Q: What is the target, and where does the binder sit?

A: It is a bacterial GDP-mannose pyrophosphatase. The site covers a helix and neighbouring strands and loops.

Q: Here are the starting sequences.

Target: MKQENEKEILYRGNYLQLVKKQNWEWVERVNCSGVVMMLGMTAERKVILVEQYRVSLGKNVIEFPAGLVGDQDKAENLETAARREFLEETGYTAERWTLLMDGPPSAGMSSETVSIFLAEALKKVGAGGGDESEKITVHEVELSQVEEWLWTRRREGTAVDPKVYSGLYFLLAAKEPAPA

The 94-residue minibinder: GEEEIRMVKKDIDLALILRVEIQKALRKIKNPKIQEKLRKLKAKVEELIKSLNLFLSSESGKKKIKEKPPIGSGEYRKLVEEKEEELEEILKQG

The two are predicted to dock like this:
């Protein structure tokens, strides 16, 4: 018997769509090819984090810098998207970029995967803060203090994306700066 | 080759920095004639970034490319520099 394996769109918005296949529902993005997340640390061993208001949560959220792939240029590869988003959000470029992994941030809810990049040999070339539609605060937090800093922010009512702790795991494993 | 890829990645960074500077200028300068010039320049820089992305994709083999990149890797630096000079000229007017 032919299985009804075709995906059905239950609702399509401008940026997201709700889909169903068999008895399972999930969310997909419209008009992008992926998501990148960027882990950067300065030569002074300060972790680069961002903070922005998330309407869906009604509060500020601390995250690693991240962004959509191919929403502006469908031919954009992952590393170029990572370079672009990192620069726009944080004001940094980096000499070396390593794809560490990709994986689903919320497999029970969405088919999205996030590609996690390590950015090394950072140079500050601007203020960051995102584009006009974004209001992004850049935080440079000493690695040795970042857990206490995150704890304090959570106690004050700021949400922290759990991927921050996943990214910190990778940064702790890369304690020694790589040569250029 | 590897050296060409590395140079094009630096050119991408330079073009991205330039795009950010144009965005900053668009937010700061209110003169409509200057804004029009900045928007046109931004579009040129965005097309340059697309061409650089196509170059990287063709060299890495990660995408099937319908079109060959229009120019070789050594020519991109000159194009970025020309756009940087154009921004400087526009900003002198503001």

How should I read the results?

A: All structures and effects are computed predictions, untested by experiment. Each candidate is compared with the parent sequence, the best design so far. Residues belong to the binder unless marked as the target's.

Q: The first candidate is p.Leu16Ala/p.Leu56Gln. Leu16, in helix 1, rests against target Arg83 and Arg84; Leu56, in helix 2, grazes target Asn77 and Thr80. What happens?

A: The pair is expected to reduce affinity greatly. No reliable binding pose emerges, possibly because alanine is too short to cover the arginines' hydrocarbon stems.

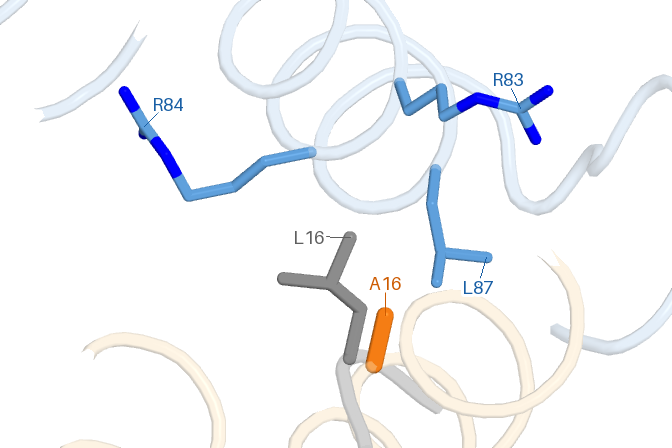
p.Leu16Ala with target Arg83, Arg84 and Leu87 (old side chain gray, new orange, target blue). In every panel, a dashed line is a polar contact in that particular model; the text follows the consensus of the predictions, so the two can differ.

Q: What about p.Lys50His/p.Ile65Thr? Lys50, in helix 2, leans on target Asp73, while loop residue Ile65 has no stable contact.

A: This is expected to enhance affinity and becomes the parent sequence. His50 hydrogen-bonds to target Asp73, and Asn53 gains packing against target Ala75 and Glu76. Histidine plausibly anchors that loop, though Thr65 could contribute indirectly.

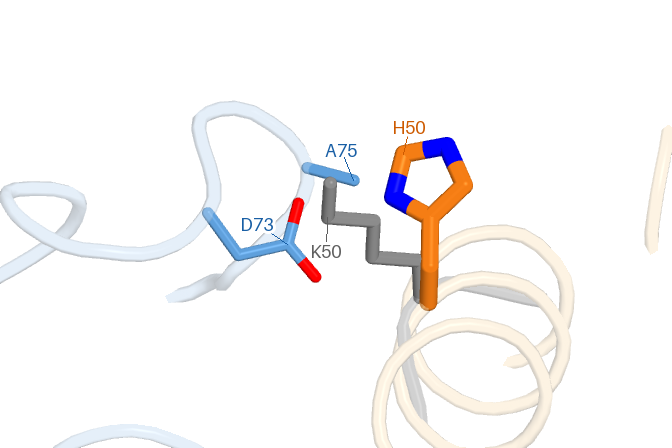
p.Lys50His with target Asp73 and Ala75.

Q: In p.Ile17Glu/p.Ser57Ala, Ile17 of helix 1 contacts target Leu87, Thr93 and Val125; Ser57 of helix 2 brushes target Ala75 and Asn77.

A: These mutations are expected to reduce affinity. Glu17 keeps the same neighbours, but a charge probably suits that largely nonpolar patch poorly. Ala57 loses steady contact.

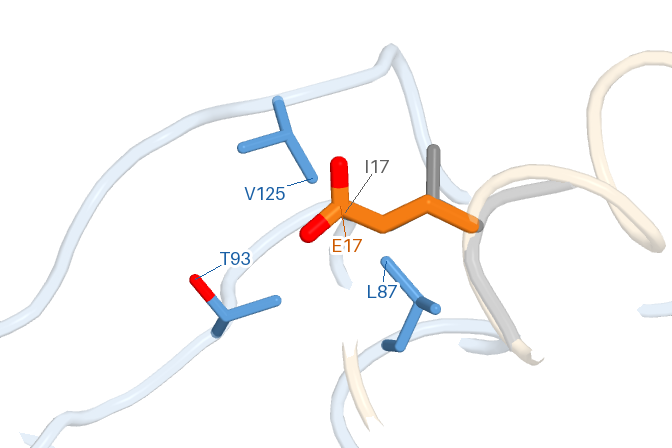
p.Ile17Glu with target Leu87, Thr93 and Val125.

Q: And p.Ile12Thr/p.Leu16Thr? Ile12, in helix 1, skims target Thr80 and Arg83, beside Leu16 on the arginines.

A: Predicted affinity is about unchanged. Thr16 shifts to target Leu87 and several contacts elsewhere fade, but a new salt bridge from Lys10 to target Glu95 may compensate.

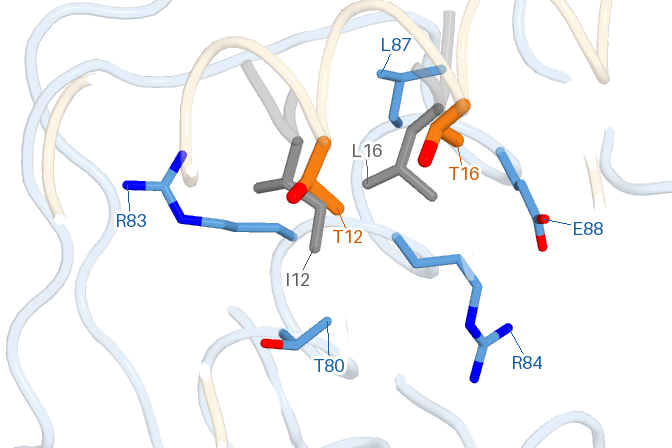
p.Ile12Thr/p.Leu16Thr with target Thr80, Arg83, Arg84 and Leu87.

Q: How does p.Ile12Thr/p.Gln23Met fare? Like Ile12, Gln23 makes only glancing contact from helix 1, with target Glu132.

A: It is expected to leave affinity much the same. Thr12 grazes target Thr80 and Met23 finds no steady partner, so little seems lost.

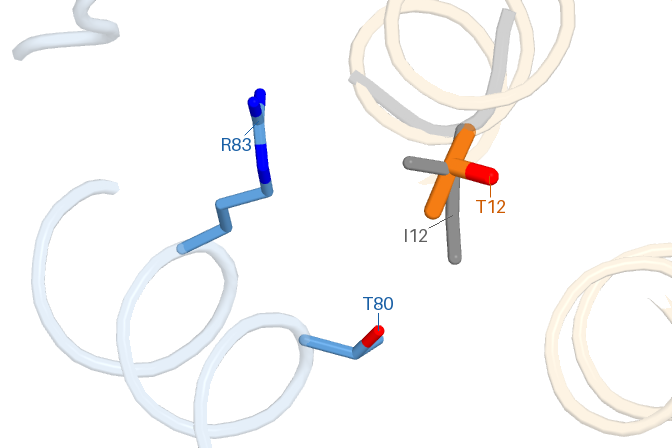
p.Ile12Thr with target Thr80 and Arg83.

Q: Consider p.Asp13Gly/p.Leu54Phe. Asp13, in helix 1, forms a salt bridge with target Arg83; Leu54, in helix 2, brushes target Ala75.

A: This is expected to reduce affinity sharply. The bridge disappears, while Phe54 remains peripheral. Losing the charge pair is a likely cause, and glycine may also loosen the helix.

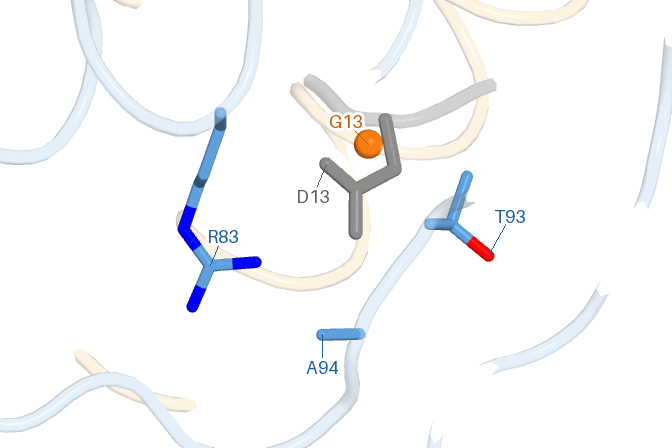
p.Asp13Gly with target Arg83, Thr93 and Ala94.

Q: What of p.Asp13Leu/p.Leu16Ile, where both original residues engage target Arg83?

A: It too is expected to reduce affinity greatly. Without a dependable pose the contacts cannot be read, but leucine cannot pair with arginine's charge.

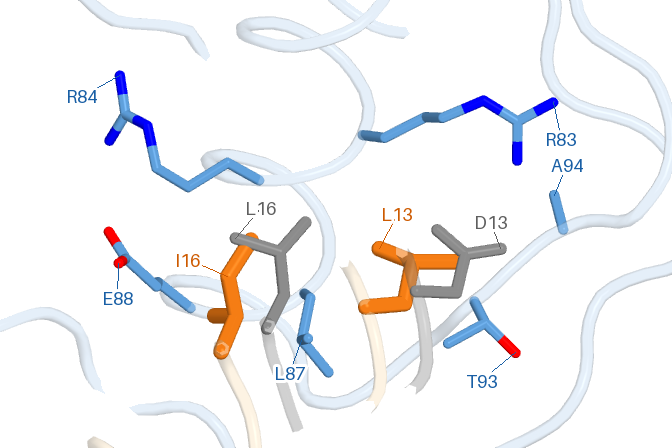
p.Asp13Leu/p.Leu16Ile with target Arg83, Arg84, Leu87 and Thr93.

Q: In p.Ile34Val/p.Lys64Leu, neither Ile34 in helix 2 nor Lys64 in the loop steadily touches the target.

A: The pair is expected to enhance affinity and is carried forward. Neither new residue makes steady contact. Leu56 now packs against target Thr80 and Arg19 loses a hydrogen bond to target Gln72, but the contacts don't clearly explain the gain.

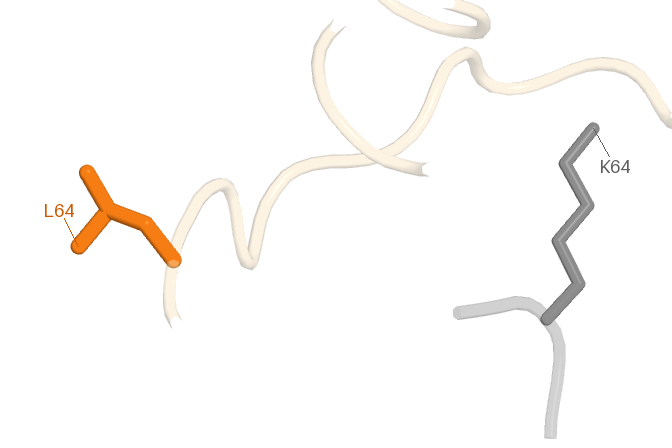
p.Lys64Leu, with the old binder laid onto the new pose and no target residue close enough to draw.

Q: Take p.Lys9Asp/p.Ile17Thr. Lys9, in helix 1, forms a salt bridge with target Glu79 and lies against the like-charged target Arg83. Ile17 occupies its nonpolar patch.

A: Together they are expected to reduce affinity markedly. Asp9 pairs with target Arg83 but faces the negative target Glu79, and Thr17 retains only target Val125. Repulsion and lost packing may both matter.

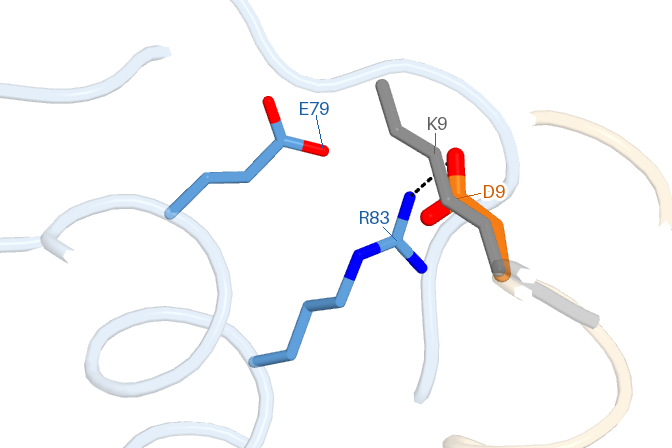
p.Lys9Asp with target Glu79 and Arg83.

Q: What about p.Leu16Ile/p.Leu54Phe, with Leu16 on the target arginines and Leu54 now packed against target Ala75?

A: The combination is expected to reduce affinity. Ile16 trades target Arg83 for Leu87, Val20 loses target Leu87, and Phe54 only grazes target Ala75. Both replacements stay hydrophobic, so shape may be the issue.

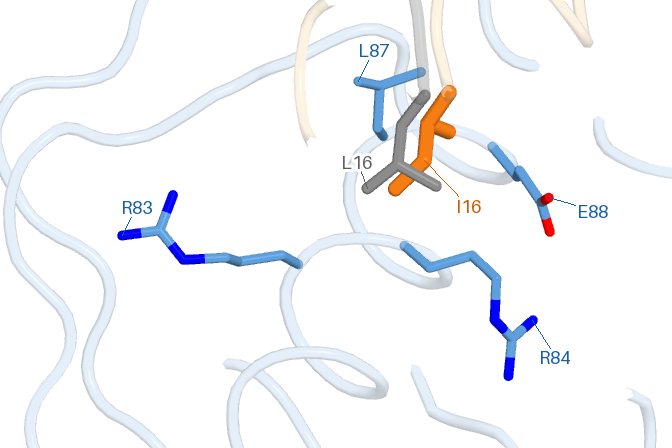
p.Leu16Ile with target Arg83, Arg84 and Leu87.

Q: And p.Ile12Ser/p.Asp13Leu? Ile12 now rests on target Thr80, and Asp13 pairs with target Arg83.

A: This is expected to reduce affinity substantially. Ser12 scarcely reaches target Thr80, and Leu13 contacts target Thr93 instead of the arginine. Packing there apparently cannot replace the salt bridge.

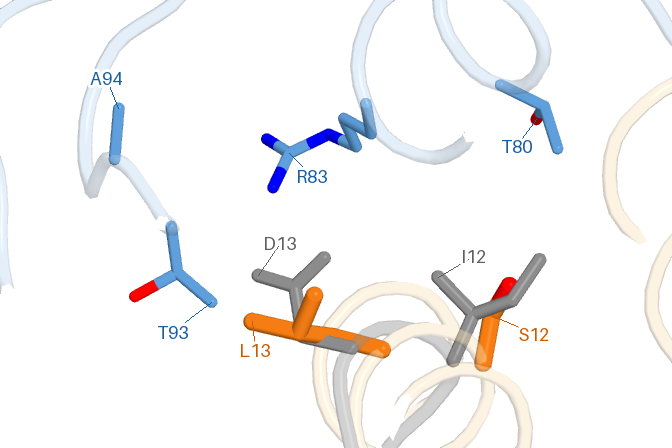
p.Ile12Ser/p.Asp13Leu with target Thr80, Arg83 and Thr93.

Q: In p.Lys9Asp/p.Arg27Tyr, Lys9 pairs with target Glu79, while Arg27, in helix 1, lies against target Glu132.

A: These mutations are expected to reduce affinity steeply. Tyr27 keeps its neighbour, and Asp9 again bridges to target Arg83 while facing target Glu79. The repetition suggests the charge reversal is costly, although it never appears alone.

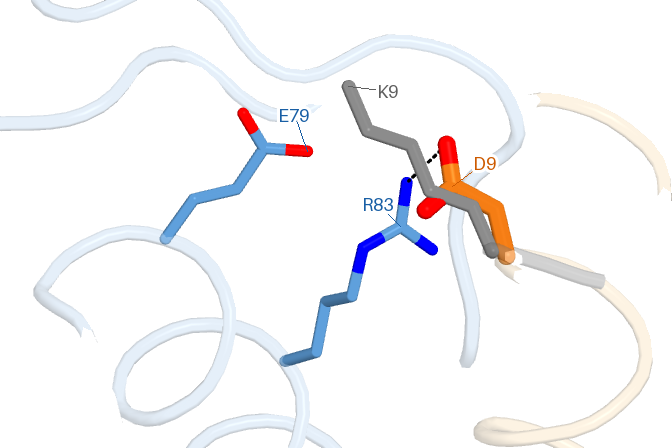
p.Lys9Asp with target Glu79 and Arg83.

Q: How about p.Leu16Lys/p.Leu54Thr, replacing the leucines on target Arg83 and Arg84 and on target Ala75?

A: That is expected to reduce affinity greatly. The model finds no convincing pose, perhaps because lysine brings a positive charge beside the arginines.

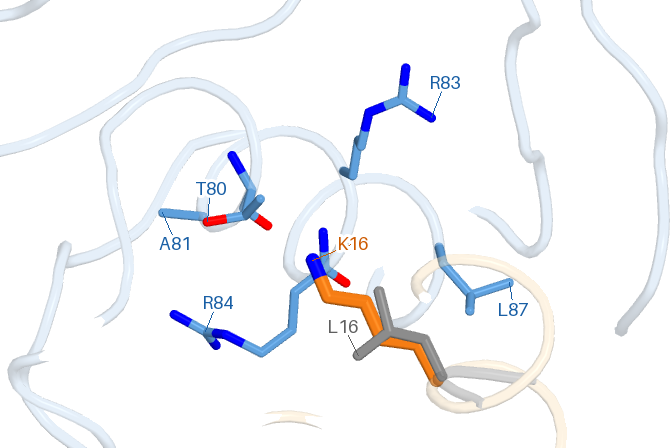
p.Leu16Lys laid onto the parent sequence's pose, with target Thr80, Arg83, Arg84 and Leu87.

Q: Now p.Ile12Tyr/p.Gln23Lys. Ile12 sits on target Thr80, and Gln23 has no lasting contact.

A: This candidate is expected to enhance affinity and becomes the parent sequence. Tyr12 packs against target Thr80 and Arg83 and hydrogen-bonds to the former's backbone. Lys23 has no steady partner, so tyrosine's broad ring and hydroxyl are the likelier explanation.

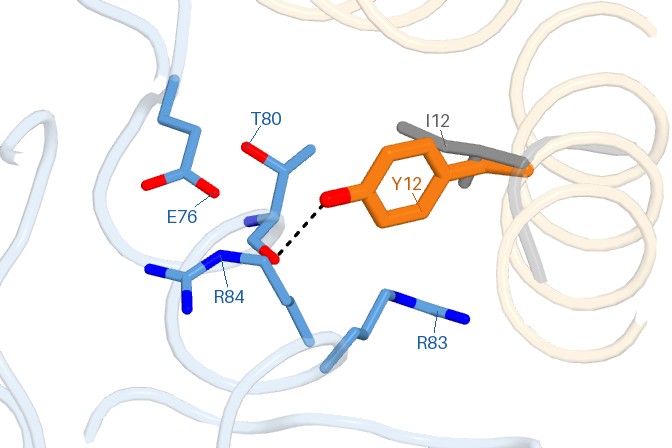
p.Ile12Tyr with target Glu76, Thr80, Arg83 and Arg84.

Q: What about p.Ile49Arg/p.His50Lys? Ile49, in helix 2, grazes target Asp73, to which His50 hydrogen-bonds.

A: The pair is expected to reduce affinity considerably. Arg49 bridges to target Asp73 but approaches the positive target Arg84. Lys50 hardly makes contact, and Tyr12 and Asn53 each lose a hydrogen bond. The new bridge seems a poor exchange.

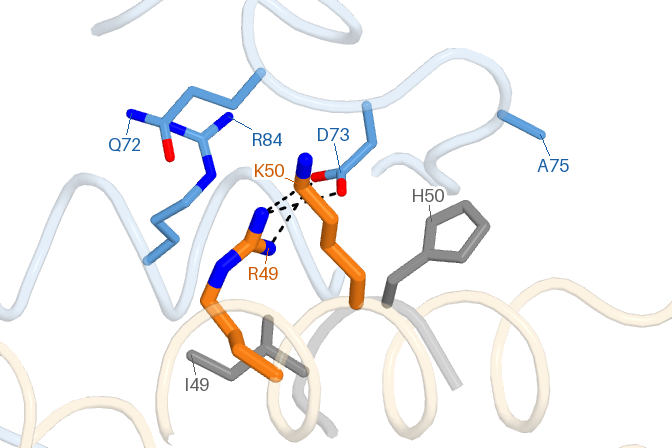
p.Ile49Arg/p.His50Lys with target Gln72, Asp73, Ala75 and Arg84.

Q: In p.Asn53Arg/p.Lys62Glu, Asn53 of helix 2 hydrogen-bonds to target Asp73 and Thr80 and touches target Ala75 and Glu76. Loop residue Lys62 has no steady contact.

A: Affinity is expected to hold roughly steady, and the parent sequence stays. Arg53 forms salt bridges with target Asp73 and Glu76, and Glu62 hydrogen-bonds to target Asn77. Losing asparagine's hydrogen bonds and approaching target Arg84 may offset these gains.

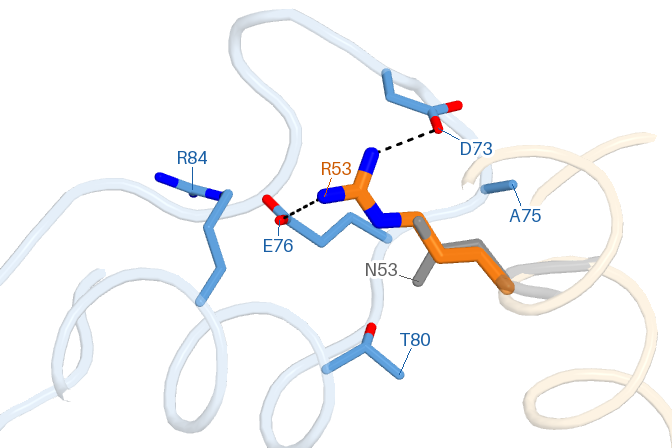
p.Asn53Arg with target Asp73, Glu76, Thr80 and Arg84.

Q: And p.Ile49Thr/p.Asn53Gly, where both original residues meet target Asp73, Ile49 only lightly?

A: This is expected to reduce affinity sharply. Thr49 stays marginal and Gly53 merely brushes target Ala75, though Lys23 gains a salt bridge to target Glu88. Position 53 probably needs a side chain reaching these polar groups.

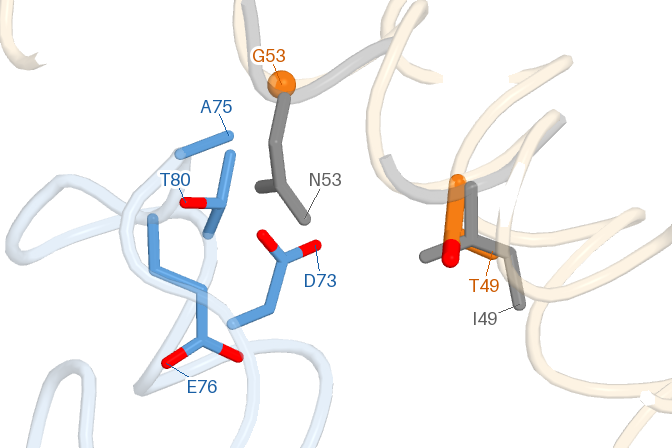
p.Ile49Thr/p.Asn53Gly with target Asp73, Ala75, Glu76 and Thr80.

Q: Consider p.Asp13Tyr/p.Ser57Val. Asp13 pairs with target Arg83 and touches target Thr93; Ser57 now hydrogen-bonds to the backbone of target Ala75.

A: They are expected to reduce affinity greatly. Tyr13 hydrogen-bonds to target Arg83, Trp97 and the Ala94 backbone, but the salt bridge is gone, and Ile17 and Val20 lose packing. Val57 touches target Asn77 but lacks serine's hydroxyl. Hydrogen bonds seemingly cannot replace the charge.

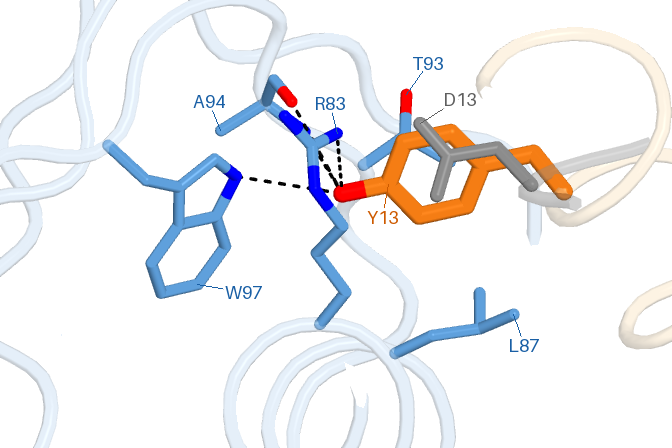
p.Asp13Tyr with target Arg83, Thr93, Ala94 and Trp97.

Q: Which design is best overall?

A: The one carrying p.Ile12Tyr/p.Gln23Lys/p.Ile34Val/p.Lys50His/p.Lys64Leu/p.Ile65Thr. It is expected to enhance affinity greatly over the start, and its interface is modelled with confidence.

Its sequence: GEEEIRMVKKDYDLALILRVEIKKALRKIKNPKVQEKLRKLKAKVEELIHSLNLFLSSESGKKLTKEKPPIGSGEYRKLVEEKEEELEEILKQG

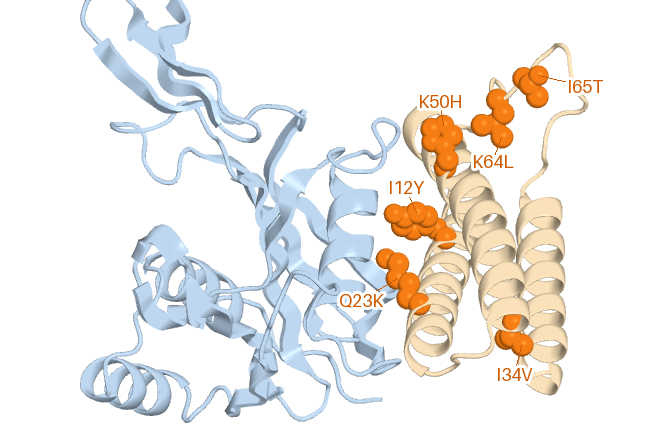
The final complex, target pale blue and binder pale orange, with side chains that differ from the start as orange spheres.

Q: What does this target want from a binder?

A: Mutations come in pairs, so individual roles are inferred. In helix 1, the predictions favor Lys9 opposite target Glu79, Asp13 paired with target Arg83, and Tyr12 across target Thr80 and Arg83. Leu16 covers target Arg83, Arg84 and Leu87, though threonine is tolerated in one pairing. Nonpolar Ile17 suits target Thr93 and Val125, while Val20 rests on target Leu87 and Arg19 pairs with target Glu88.

In helix 2, they favor hydrogen bonding from His50 to target Asp73, Asn53 to target Asp73 and Thr80, and Ser57 to the target Ala75 backbone, with Leu54 and Leu56 adding packing. Arginine appears acceptable at 53.

They disfavor an acid at 9, losing the acid at 13, alanine, isoleucine or lysine at 16, polar residues at 17, and glycine at 53. New salt bridges that also bring like charges together yield no predicted gain in these candidates.